What must a small protein offer to hold a surface that is greasy in the middle and charged around the rim? That is the problem posed by this site on uracil-DNA glycosylase from Sphingomonadaceae, a DNA-repair enzyme that removes uracil from DNA. Target residues such as I178, A180, I181 and V170 give nonpolar ground, while R156, R159, R177 and R183 bring positive charge. A target strand also offers backbone groups for pairing.

Target sequence: MTDGGSDIGPAVGLTPARAVERLADLSFENVFNPYRDVCPHHDLPDAPAIRRDNLLATFEAASSGVDELWIALEPGHRGARRTGLAMTDDRRLATHGSLWKVAVRRATRDGPESEQTAGIVWEALLSRPGRVLLWNVFPLHCHKPGRALSNRRHTRSERLACAELTTDIVTMVSPRRIVAIGRDAQAAMAQSHPTRIPVRHPSYGGKAEFLAGVNG

Starting binder sequence: GADGVFIVFDMTEEHLKELEEIREIWRELYENPDLSPEEREELEKELRKKMKKFAKFLEKMMDEFEDHH

Structure prediction before any mutation:
Amino acid sequence: MTDGGSDIGPAVGLTPARAVERLADLSFENVFNPYRDVCPHHDLPDAPAIRRDNLLATFEAASSGVDELWIALEPGHRGARRTGLAMTDDRRLATHGSLWKVAVRRATRDGPESEQTAGIVWEALLSRPGRVLLWNVFPLHCHKPGRALSNRRHTRSERLACAELTTDIVTMVSPRRIVAIGRDAQAAMAQSHPTRIPVRHPSYGGKAEFLAGVNG
Amino acid sequence: GADGVFIVFDMTEEHLKELEEIREIWRELYENPDLSPEEREELEKELRKKMKKFAKFLEKMMDEFEDHH
């Protein structure tokens, strides 16, 4: 009824279950929340519960720690909107389950969809050692008004509203390395098959070095 | 803008230590039933402070990243 341990507010998402609960509670205009909403075009009636289960199992496996966090900007309509798993399409669900040793299920009733970025990311993941959690800065599917199966950029306000949850997730899995996948990288992956991730370190006054590594 | 390569940030030992400190406070708050109200308030205040500091680090990283897109 009244205050207790749960009163520490938004920072409380440090456990897998609380992180998924916080995600499911988010609501924004022209945003599909895979952990709460049912899409009339592709979803099973219990799709949000399936996607929450997929993510919960993944976070539980990842909460012992990961080697890397690969973080993109926002889901496309053929990826996490359907699966609940960042950069993971219907065709990668079985591989995801095998990699994490967790049970995951398809939440959609139509034929499996593919997303080229997911294919390239998963090829890279499987070619190297280490545990990598995939995520998005804005984890829900943002779309254009009136066009549920379109993609738009998240706004800064949307990103900032998720900032505490992002911090909770990073803390929960405690990666040794964060790999940021920006819009130009996503566009390049849509047209090619990168098989290597450059290693660069920001340093004091090292912004030019960091950008050069990204550009080279 | 960014030219289609990935941006890599390795966590420093200090970042990893900060993350562990946050996790220890969280564990104490949620696993220790014997905290007094005053002890709980102090830990919650420290947790918020540490989380806010780490969040600013992450936001700076993302702002720098987005400024080049």
């Amino acid at each position: 009824m009244t205050d207790g341990g749960s009163d520490i507010g938004p920072a409380v998402g440090l456990t897998p279950a609380r992180a998924v609960e916080r995600l499911a509670d988010l609501s924004f205009e022209n945003v599909f929340n895979p952990y709460r909403d049912v899409c009339p075009h592709h979803d099973l009636p219990d799709a949000p519960a399936i996607r929450r289960d997929n993510l919960l199992a993944t976070f539980e496996a990842a909460s012992s720690g990961v080697d890397e966090l690969w973080i993109a900007l926002e889901p496309g309509h053929r990826g996490a909107r359907r699966t609940g798993l960042a950069m993971t399409d219907d065709r990668r669900l079985a591989t995801h389950g095998s990699l994490w040793k967790v049970a995951v299920r398809r939440a959609t009733r139509d034929g499996p969809e593919s997303e080229q970025t997911a294919g390239i990311v998963w090829e890279a993941l499987l070619s190297r050692p280490g545990r990598v959690l995939l995520w998005n800065v804005f984890p829900l599917h943002c779309h254009k008004p009136g066009r549920a199966l379109s993609n738009r950029r998240h706004t800064r306000s949307e990103r900032l509203a998720c900032a505490e949850l992002t911090t909770d997730i990073v803390t929960m899995v405690s990666p040794r390395r964060i790999v940021a996948i920006g819009r130009d990288a996503q566009a390049a992956m849509a047209q090619s098959h990168p098989t290597r991730i450059p290693v660069r370190h920001p340093s004091y006054g090292g912004k030019a070095e960091f950008l050069a590594g990204v550009n080279g | 803008g960014a030219d289609g390569v990935f941006i890599v940030f390795d966590m420093t030992e200090e970042h990893l230590k900060e993350l562990e400190e946050i996790r220890e406070i969280w564990r104490e708050l949620y696993e220790n039933p014997d905290l007094s109200p005053e002890e709980r308030e102090e830990l919650e205040k420290e947790l918020r402070k540490k989380m806010k500091k780490f969040a600013k680090f992450l936001e700076k990283m993302m702002d720098e990243f987005e400024d080049h897109h």

The starting binder answers with one strand and two helices. Its strand residues I7 and F9 pair backbone to backbone with target A180 and I178, and F6 sits in a nonpolar pocket lined by target V179, I181, A185, M189, I197 and P198. Helix residues L19, I22 and W26 cover one flank, and F65 covers another. Acidic D10, E59 and D63 face target arginines.

Every structure here is modelled, and each stated effect on binding comes from a computed interface score, not from an experiment. Each variant is compared with the parent sequence, meaning the best design so far; a variant replaces the parent only when it is predicted to be better.

### Variant 1: G1M/D10M/R23Y

Binder G1 has no lasting contact with the target. D10 forms a salt bridge with target R177, and R23 hydrogen-bonds to the backbone of target T171 and M172. Suppose G1M/D10M/R23Y were present. Would this binder become a poorer predicted binder of the target?

Result: Yes, a much poorer one. The parent sequence stays. The model gives no reliable placement for the variant, so its new contacts cannot be read. One likely factor is that uncharged methionine cannot keep the salt bridge to R177, though the three replacements are not separated.

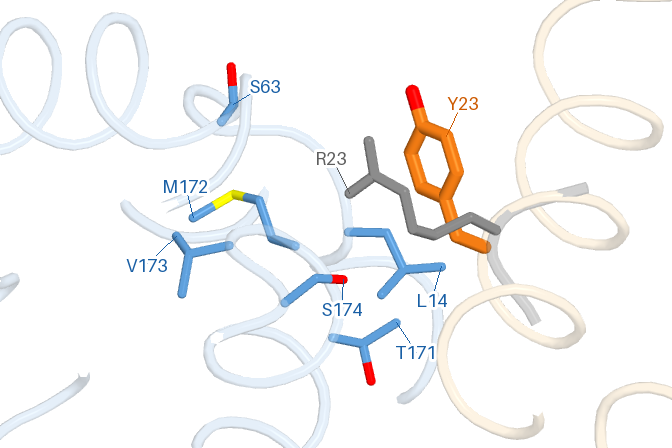
Close-up of R23Y, the variant laid onto the earlier design's pose, with the old side chain gray, the new one orange, and target residues including L14, T171, M172 and S174 blue. Here and below, any dashes link polar atoms that lie close in one sampled model; the text follows the consensus of the predictions, so the two can differ.

### Variant 2: D3S/F65V

Binder D3 lies loosely near target D184 and V214. F65, on the second helix, covers target L73, A180, I181 and G182. Classify the predicted effect of D3S/F65V on interface affinity: enhancing, neutral, or detrimental?

Result: Detrimental, by a plain margin; the parent sequence stays. V65 reaches only A180 and G182, and S3 stays near D184. Binder E66 gains a salt bridge with target R183 but loses its hydrogen bond to H154, and E59 loses its salt bridge with R159. Valine is smaller than phenylalanine, which probably explains the reduced nonpolar cover.

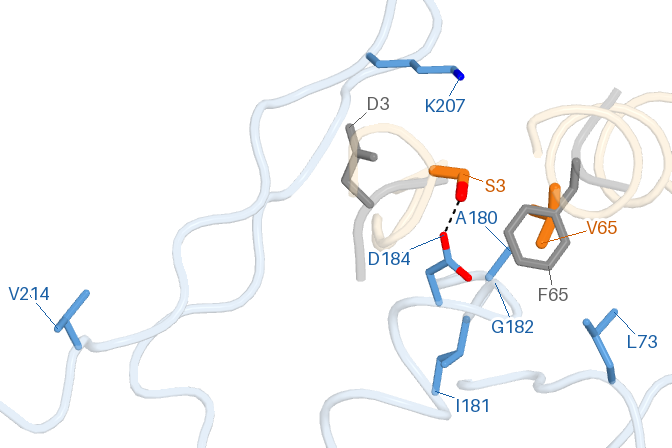
Close-up of F65V and D3S, with target residues including L73, A180, I181, G182 and D184.

### Variant 3: F6I/F65D/E66I

Binder F6 fills the pocket formed by target V179, I181, A185, M189, I197 and P198. F65 again covers L73, A180, I181 and G182, and E66 hydrogen-bonds to target H154. Suppose someone swapped in F6I/F65D/E66I. Would that be a predicted upgrade for binding?

Result: No, a large downgrade, and the parent sequence is kept. No trustworthy arrangement of the complex emerges, so the new contacts remain unknown. A charged aspartate is probably a poor match for the nonpolar surface under position 65, but the shares of the other two replacements are unknown.

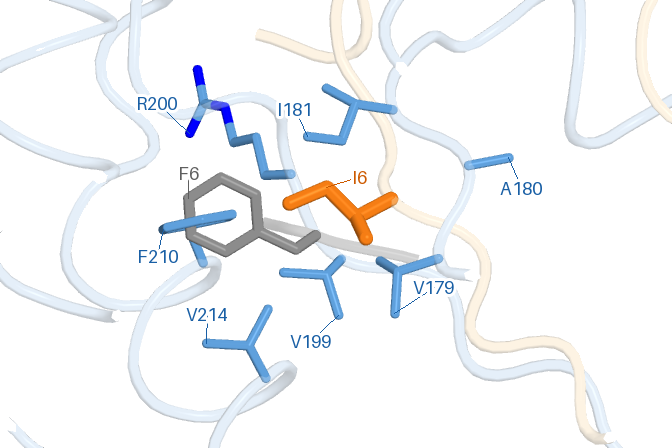
Close-up of F6I, with target residues including V179, I181, V199, R200 and F210.

### Variant 4: V5N/R23W/H69S

Binder V5 sits near target A185 and P198, R23 hydrogen-bonds to the backbone of T171 and M172, and H69 rests against G182. What does V5N/R23W/H69S do to the binder's predicted affinity for the target?

Result: Nothing meaningful; predicted affinity holds steady, and the parent sequence is retained. W23 covers target L14, T171 and M172, and hydrogen-bonds to S174 and the backbone of T171. N5 and S69 make only loose contacts, and binder I22 loses T171. Tryptophan's large aromatic surface may make up for the arginine's lost bond to M172.

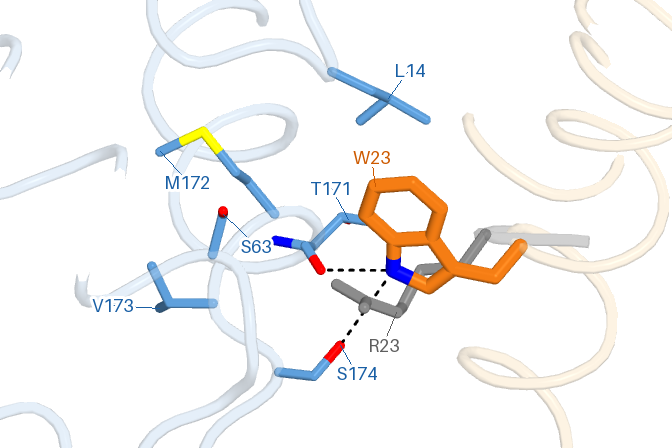
Close-up of R23W, with target residues including L14, T171, M172 and S174.

### Variant 5: I7V/H68L

Binder I7 pairs through its backbone with target A180 while its side chain touches F210. H68 touches target K207. Suppose I7V/H68L were present. Would this binder become a poorer predicted binder of the target?

Result: Yes, a plainly poorer one; the parent sequence stays. V7 keeps the backbone pairing but loses F210, and L68 has no lasting target contact. Binder R23 also loses its bond to the T171 backbone, while L16 gains R176. Lost side-chain contact is a plausible cause, but the pair does not show which replacement matters.

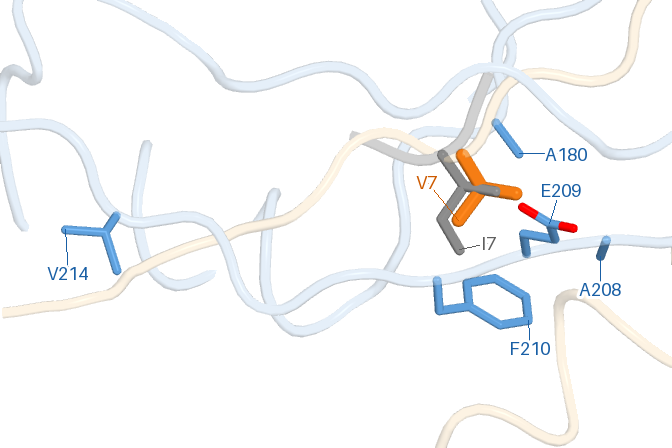
Close-up of I7V, with target residues including A180, E209, F210 and V214.

### Variant 6: L19N/E59L

Binder L19, on the first helix, touches target T171 and S174. E59, on the second, forms a salt bridge with R159. Classify the predicted effect of L19N/E59L on interface affinity: enhancing, neutral, or detrimental?

Result: Detrimental, by a plain margin, so the parent sequence is unchanged. N19 keeps only T171, and L59 turns to target A163. Binder R23 loses the T171 backbone and E66 loses H154, although L16 gains R176. An uncharged leucine cannot replace the salt bridge to R159, a likely part of the cost.

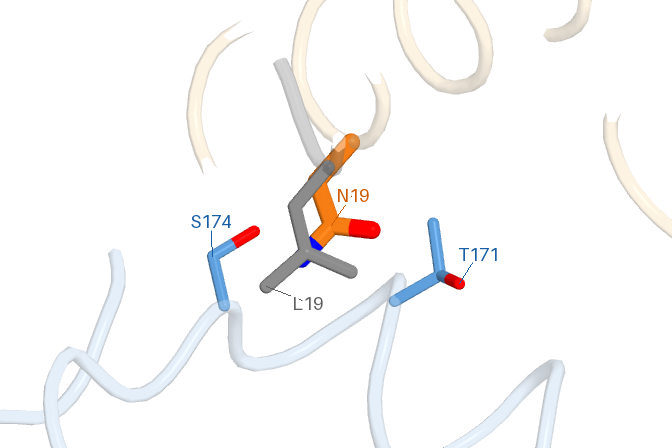
Close-up of L19N, with target residues T171 and S174.

### Variant 7: I7K/E44A

Binder I7 pairs with the backbone of target A180 and touches F210. E44 has no lasting contact with the target. Suppose someone swapped in I7K/E44A. Would that be a predicted upgrade for binding?

Result: No, a large downgrade; the parent sequence stays. K7 keeps the backbone pairing but not the F210 contact, which passes to binder F6 as the whole pose shifts. A44, like E44, touches nothing lastingly. Lysine's charge is probably less suited than a nonpolar side chain here, though E44A came with it.

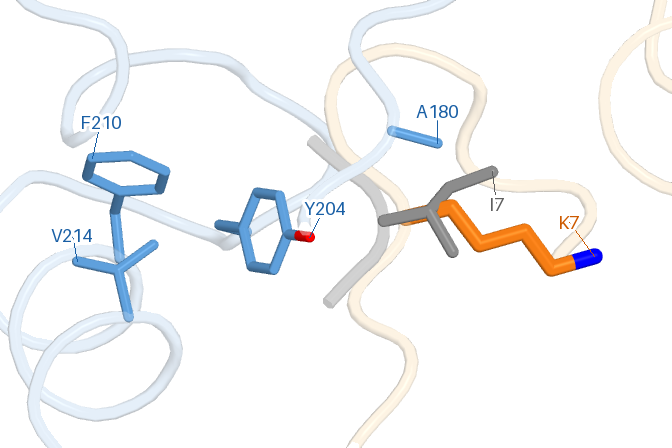
Close-up of I7K, with target residues including A180, Y204 and F210.

### Variant 8: A2G/E64I

Neither binder residue has a lasting contact with the target: A2 lies in the loop before the strand, and E64 on the second helix. What does A2G/E64I do to the binder's predicted affinity for the target?

Result: Raises it, by a plain margin. This variant becomes the parent sequence. G2 and I64 still make no lasting contact. Elsewhere, binder M51 gains target L14 and M11 loses I178. These contacts do not explain the gain.

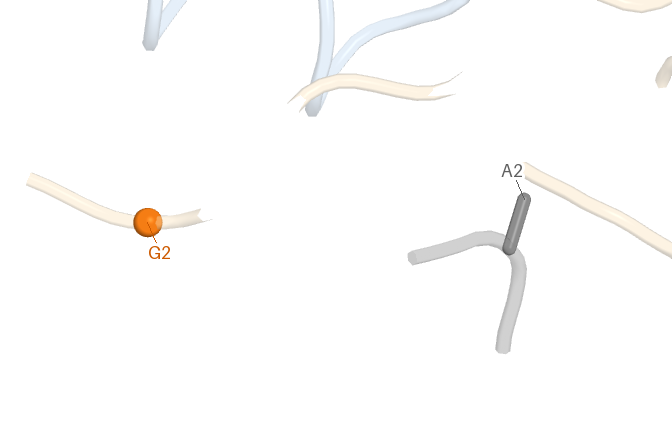
Close-up of A2G, the old binder laid onto the new pose, with no target residue close enough to be drawn.

### Variant 9: D3S/I7V/M61V

In the new parent, binder D3 lies near target D184 and P198. I7 pairs with the A180 backbone and touches P202, and M61 touches I178. Suppose D3S/I7V/M61V were present. Would this binder become a poorer predicted binder of the target?

Result: No, a plainly better one, and it becomes the parent sequence. S3 stays near the same residues, V7 keeps its pairing and P202 while adding R200, and V61 still touches I178. Binder F6 gains W70, M11 gains I178 and R23 gains a hydrogen bond to S174. Losses are W26 to T15, M51 to L14 and A55 to T167. Valine is evidently nonpolar enough to hold positions 7 and 61 here, but the gain belongs to the set.

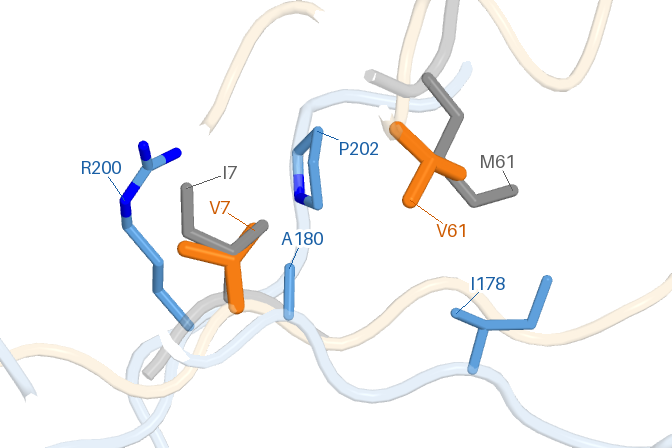
Close-up of I7V and M61V, with target residues I178, A180, R200 and P202.

### Variant 10: M11L/F65V

Binder M11 pairs with the backbone of target R176 and touches R176 and I178. F65 now covers I71, A72, L73, V137, R159, A180 and G182. Classify the predicted effect of M11L/F65V on interface affinity: enhancing, neutral, or detrimental?

Result: Detrimental, by a large margin; the parent sequence stays. L11 keeps its contacts and adds P175, but V65 holds only A180, I181 and G182. The pose shifts: V5 loses R200, F6 loses W70 and L19 loses S174, despite new bonds from R23 to the T171 and M172 backbone. Valine's smaller size again probably leaves nonpolar surface uncovered.

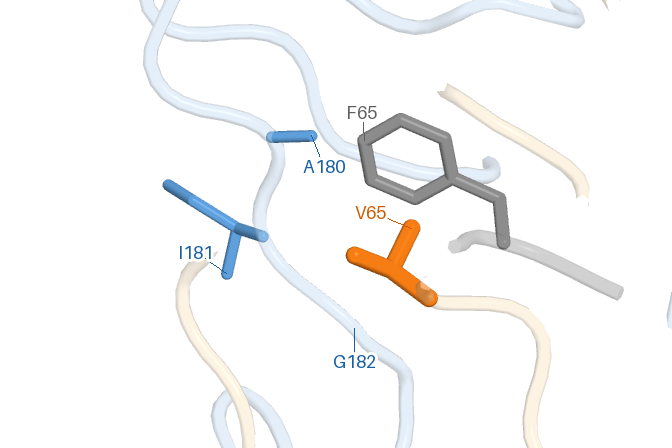
Close-up of F65V, the old binder laid onto the new pose, with target residues A180, I181 and G182.

### Variant 11: F9L/L19F/F65M

Binder F9 pairs with the backbone of target I178, L19 touches T171 and S174, and F65 has the same broad contacts as before. Suppose someone swapped in F9L/L19F/F65M. Would that be a predicted upgrade for binding?

Result: No, a large downgrade, so the parent sequence is kept. L9 keeps the pairing and touches I178, F19 adds V170 and P175, and M65 keeps most of its surface but loses R159 and G182. The pose shifts, and F6 loses W70 and its backbone bond to P198. The local contacts do not account for so large a drop; losing two aromatic rings may contribute.

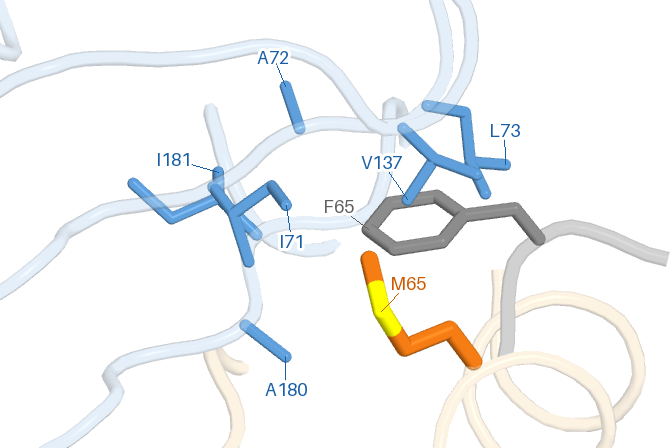
Close-up of F65M, the old binder laid onto the new pose, with target residues including I71, L73, V137 and A180.

### Variant 12: G4R/F9M/L47V

Binder G4 lies close to target D184, A185, A188, I197 and P198. F9 pairs with the I178 backbone, and L47 lies loosely near A11. What does G4R/F9M/L47V do to the binder's predicted affinity for the target?

Result: Lowers it, by a large margin; the parent sequence stays. R4 moves toward A188, A212 and G213, M9 keeps its pairing and touches Y204, and V47 loses its loose contact. With the pose shifted, V5 loses R200 and F6 loses W70 and I197, though F65 gains I181. Arginine's bulk at the tight position 4 is one possible cause.

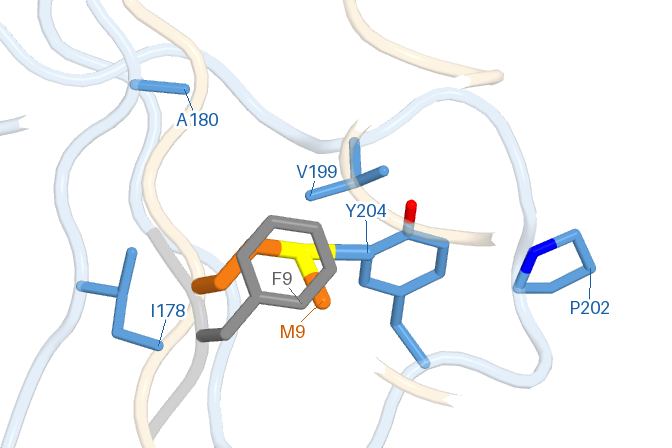
Close-up of F9M, with target residues including I178, V199, P202 and Y204.

### Variant 13: D10E/M11L/W26R

Binder D10 forms a salt bridge with target R177 and hydrogen-bonds to H201. M11 pairs with the R176 backbone and touches R176 and I178. W26 covers G13, L14, D168, T171 and M172. Suppose D10E/M11L/W26R were present. Would this binder become a poorer predicted binder of the target?

Result: Yes, a much poorer one; the parent sequence is unchanged. E10 touches R177 without the salt bridge and lies near like-charged E209. L11 keeps only I178. R26 gains a salt bridge with D168 and a hydrogen bond to T171, but loses tryptophan's nonpolar cover, a probable cost. The pose shifts, and V5 loses R200.

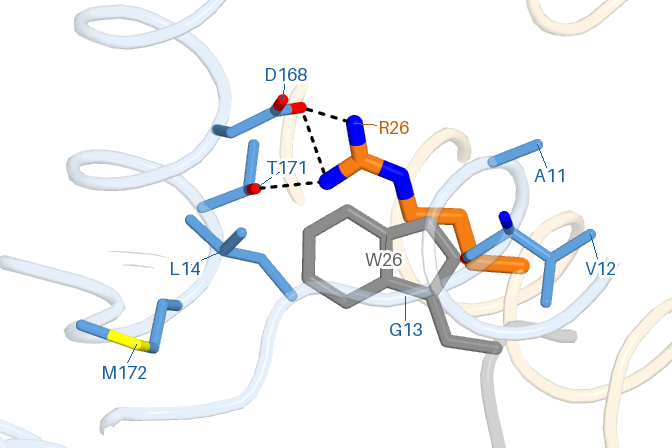
Close-up of W26R, with target residues including G13, L14, D168, T171 and M172.

### Variant 14: G4L/F9V

Binder G4 lies close to target D184, A185, A188, I197 and P198, and F9 pairs with the I178 backbone. Classify the predicted effect of G4L/F9V on interface affinity: enhancing, neutral, or detrimental?

Result: Detrimental, by a large margin, and the parent sequence stays. L4 gains T117, I120, I181 and R183, and V9 keeps its pairing, but the pose shifts. F6 turns to I120, losing A185 and M189, and V5 loses R200. Leucine is much larger than glycine, which may help displace the neighboring strand.

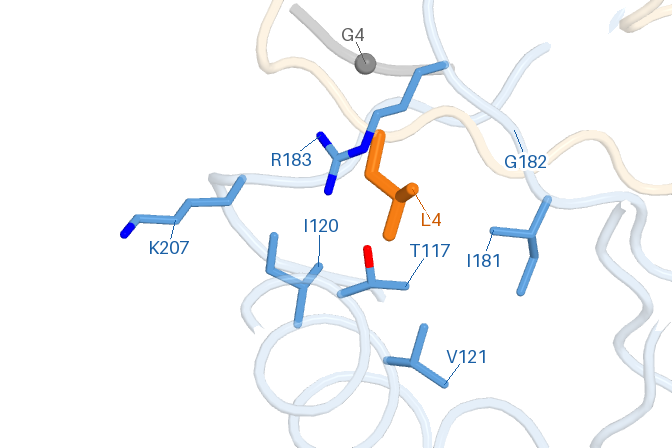
Close-up of G4L, the old binder laid onto the new pose, with target residues including T117, I120, I181 and R183.

### Variant 15: G4D/F9L/I22E

Binder G4 and F9 have the contacts just described, and I22 on the first helix touches target T171. Suppose someone swapped in G4D/F9L/I22E. Would that be a predicted upgrade for binding?

Result: No, a large downgrade; the parent sequence stays. The modelled complex is too uncertain to reveal new contacts. Placing negative charge at positions 4 and 22, where small or nonpolar residues stood, is a plausible but unseparated cause.

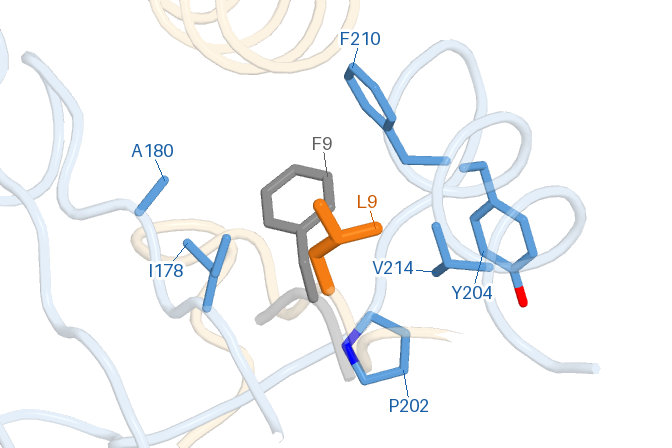
Close-up of F9L, with target residues including I178, A180, P202, Y204 and F210.

### Variant 16: S3F/E44K/E66N

Binder S3 lies near target D184 and P198, E44 lies loosely near A11, and E66 forms salt bridges with R156 and R159. What does S3F/E44K/E66N do to the binder's predicted affinity for the target?

Result: Lowers it, by a plain margin; the parent sequence stays. F3 touches P198, K44 lies near D7 and I8, and N66 keeps only a hydrogen bond to R159. F6 loses W70 and its backbone bonds to P198 and R200. Neutral asparagine cannot form glutamate's salt bridges, a likely part of the loss.

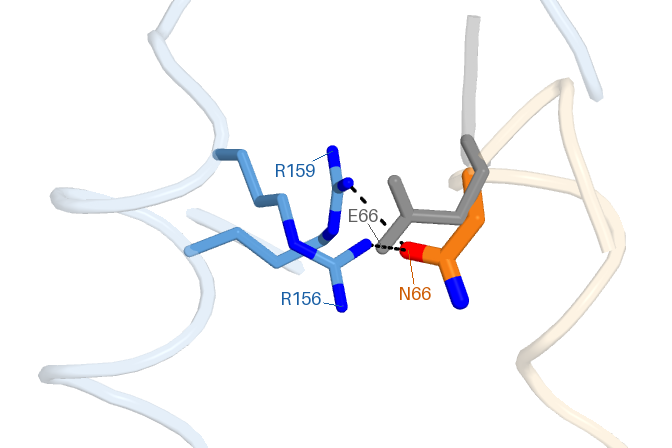
Close-up of E66N, with target residues R156 and R159.

### The best design

The best design overall is the variant carrying D3S/I7V/M61V on top of A2G/E64I. It is predicted to bind plainly better than the starting binder.

Final binder sequence: GGSGVFVVFDMTEEHLKELEEIREIWRELYENPDLSPEEREELEKELRKKMKKFAKFLEKVMDIFEDHH

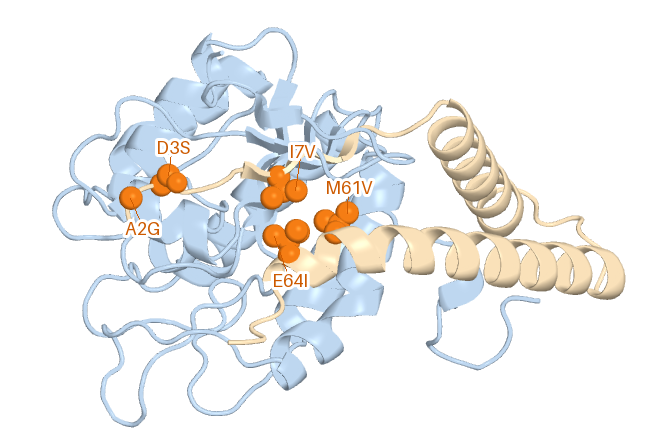
The whole final complex, target pale blue and binder pale orange, with the side chains that differ from the start shown as orange spheres.

### What this target wants from a binder

The predictions favor a nonpolar strand that pairs with target R176, I178 and A180, flanked by greasy helix faces and acidic residues aimed at the arginines. Since replacements always came in groups, these lessons are tendencies, not proofs.

At binder position 65, they favor phenylalanine over valine, methionine or aspartate. Phenylalanine also looks preferable at 9, where leucine, methionine and valine appear only in much poorer variants, and at 6, where isoleucine was tried once. Position 7 suits a nonpolar residue: valine appears in both a poorer and a better variant, so its company matters, while lysine appears in a much poorer one. Tryptophan at 26 and leucine at 19 fit their nonpolar surroundings; arginine at 26 and asparagine or phenylalanine at 19 accompany losses.

For charge, the predictions favor aspartate at 10 facing R177, and glutamate at 66 facing R156 and R159. Position 23 is more tolerant, since tryptophan there accompanies no real change. Glycine at 4 seems worth keeping, although every replacement there came with a change at 9. Above all, avoid judging a design by one new contact: several variants gain contacts locally while the pose shifts and the predicted binding falls.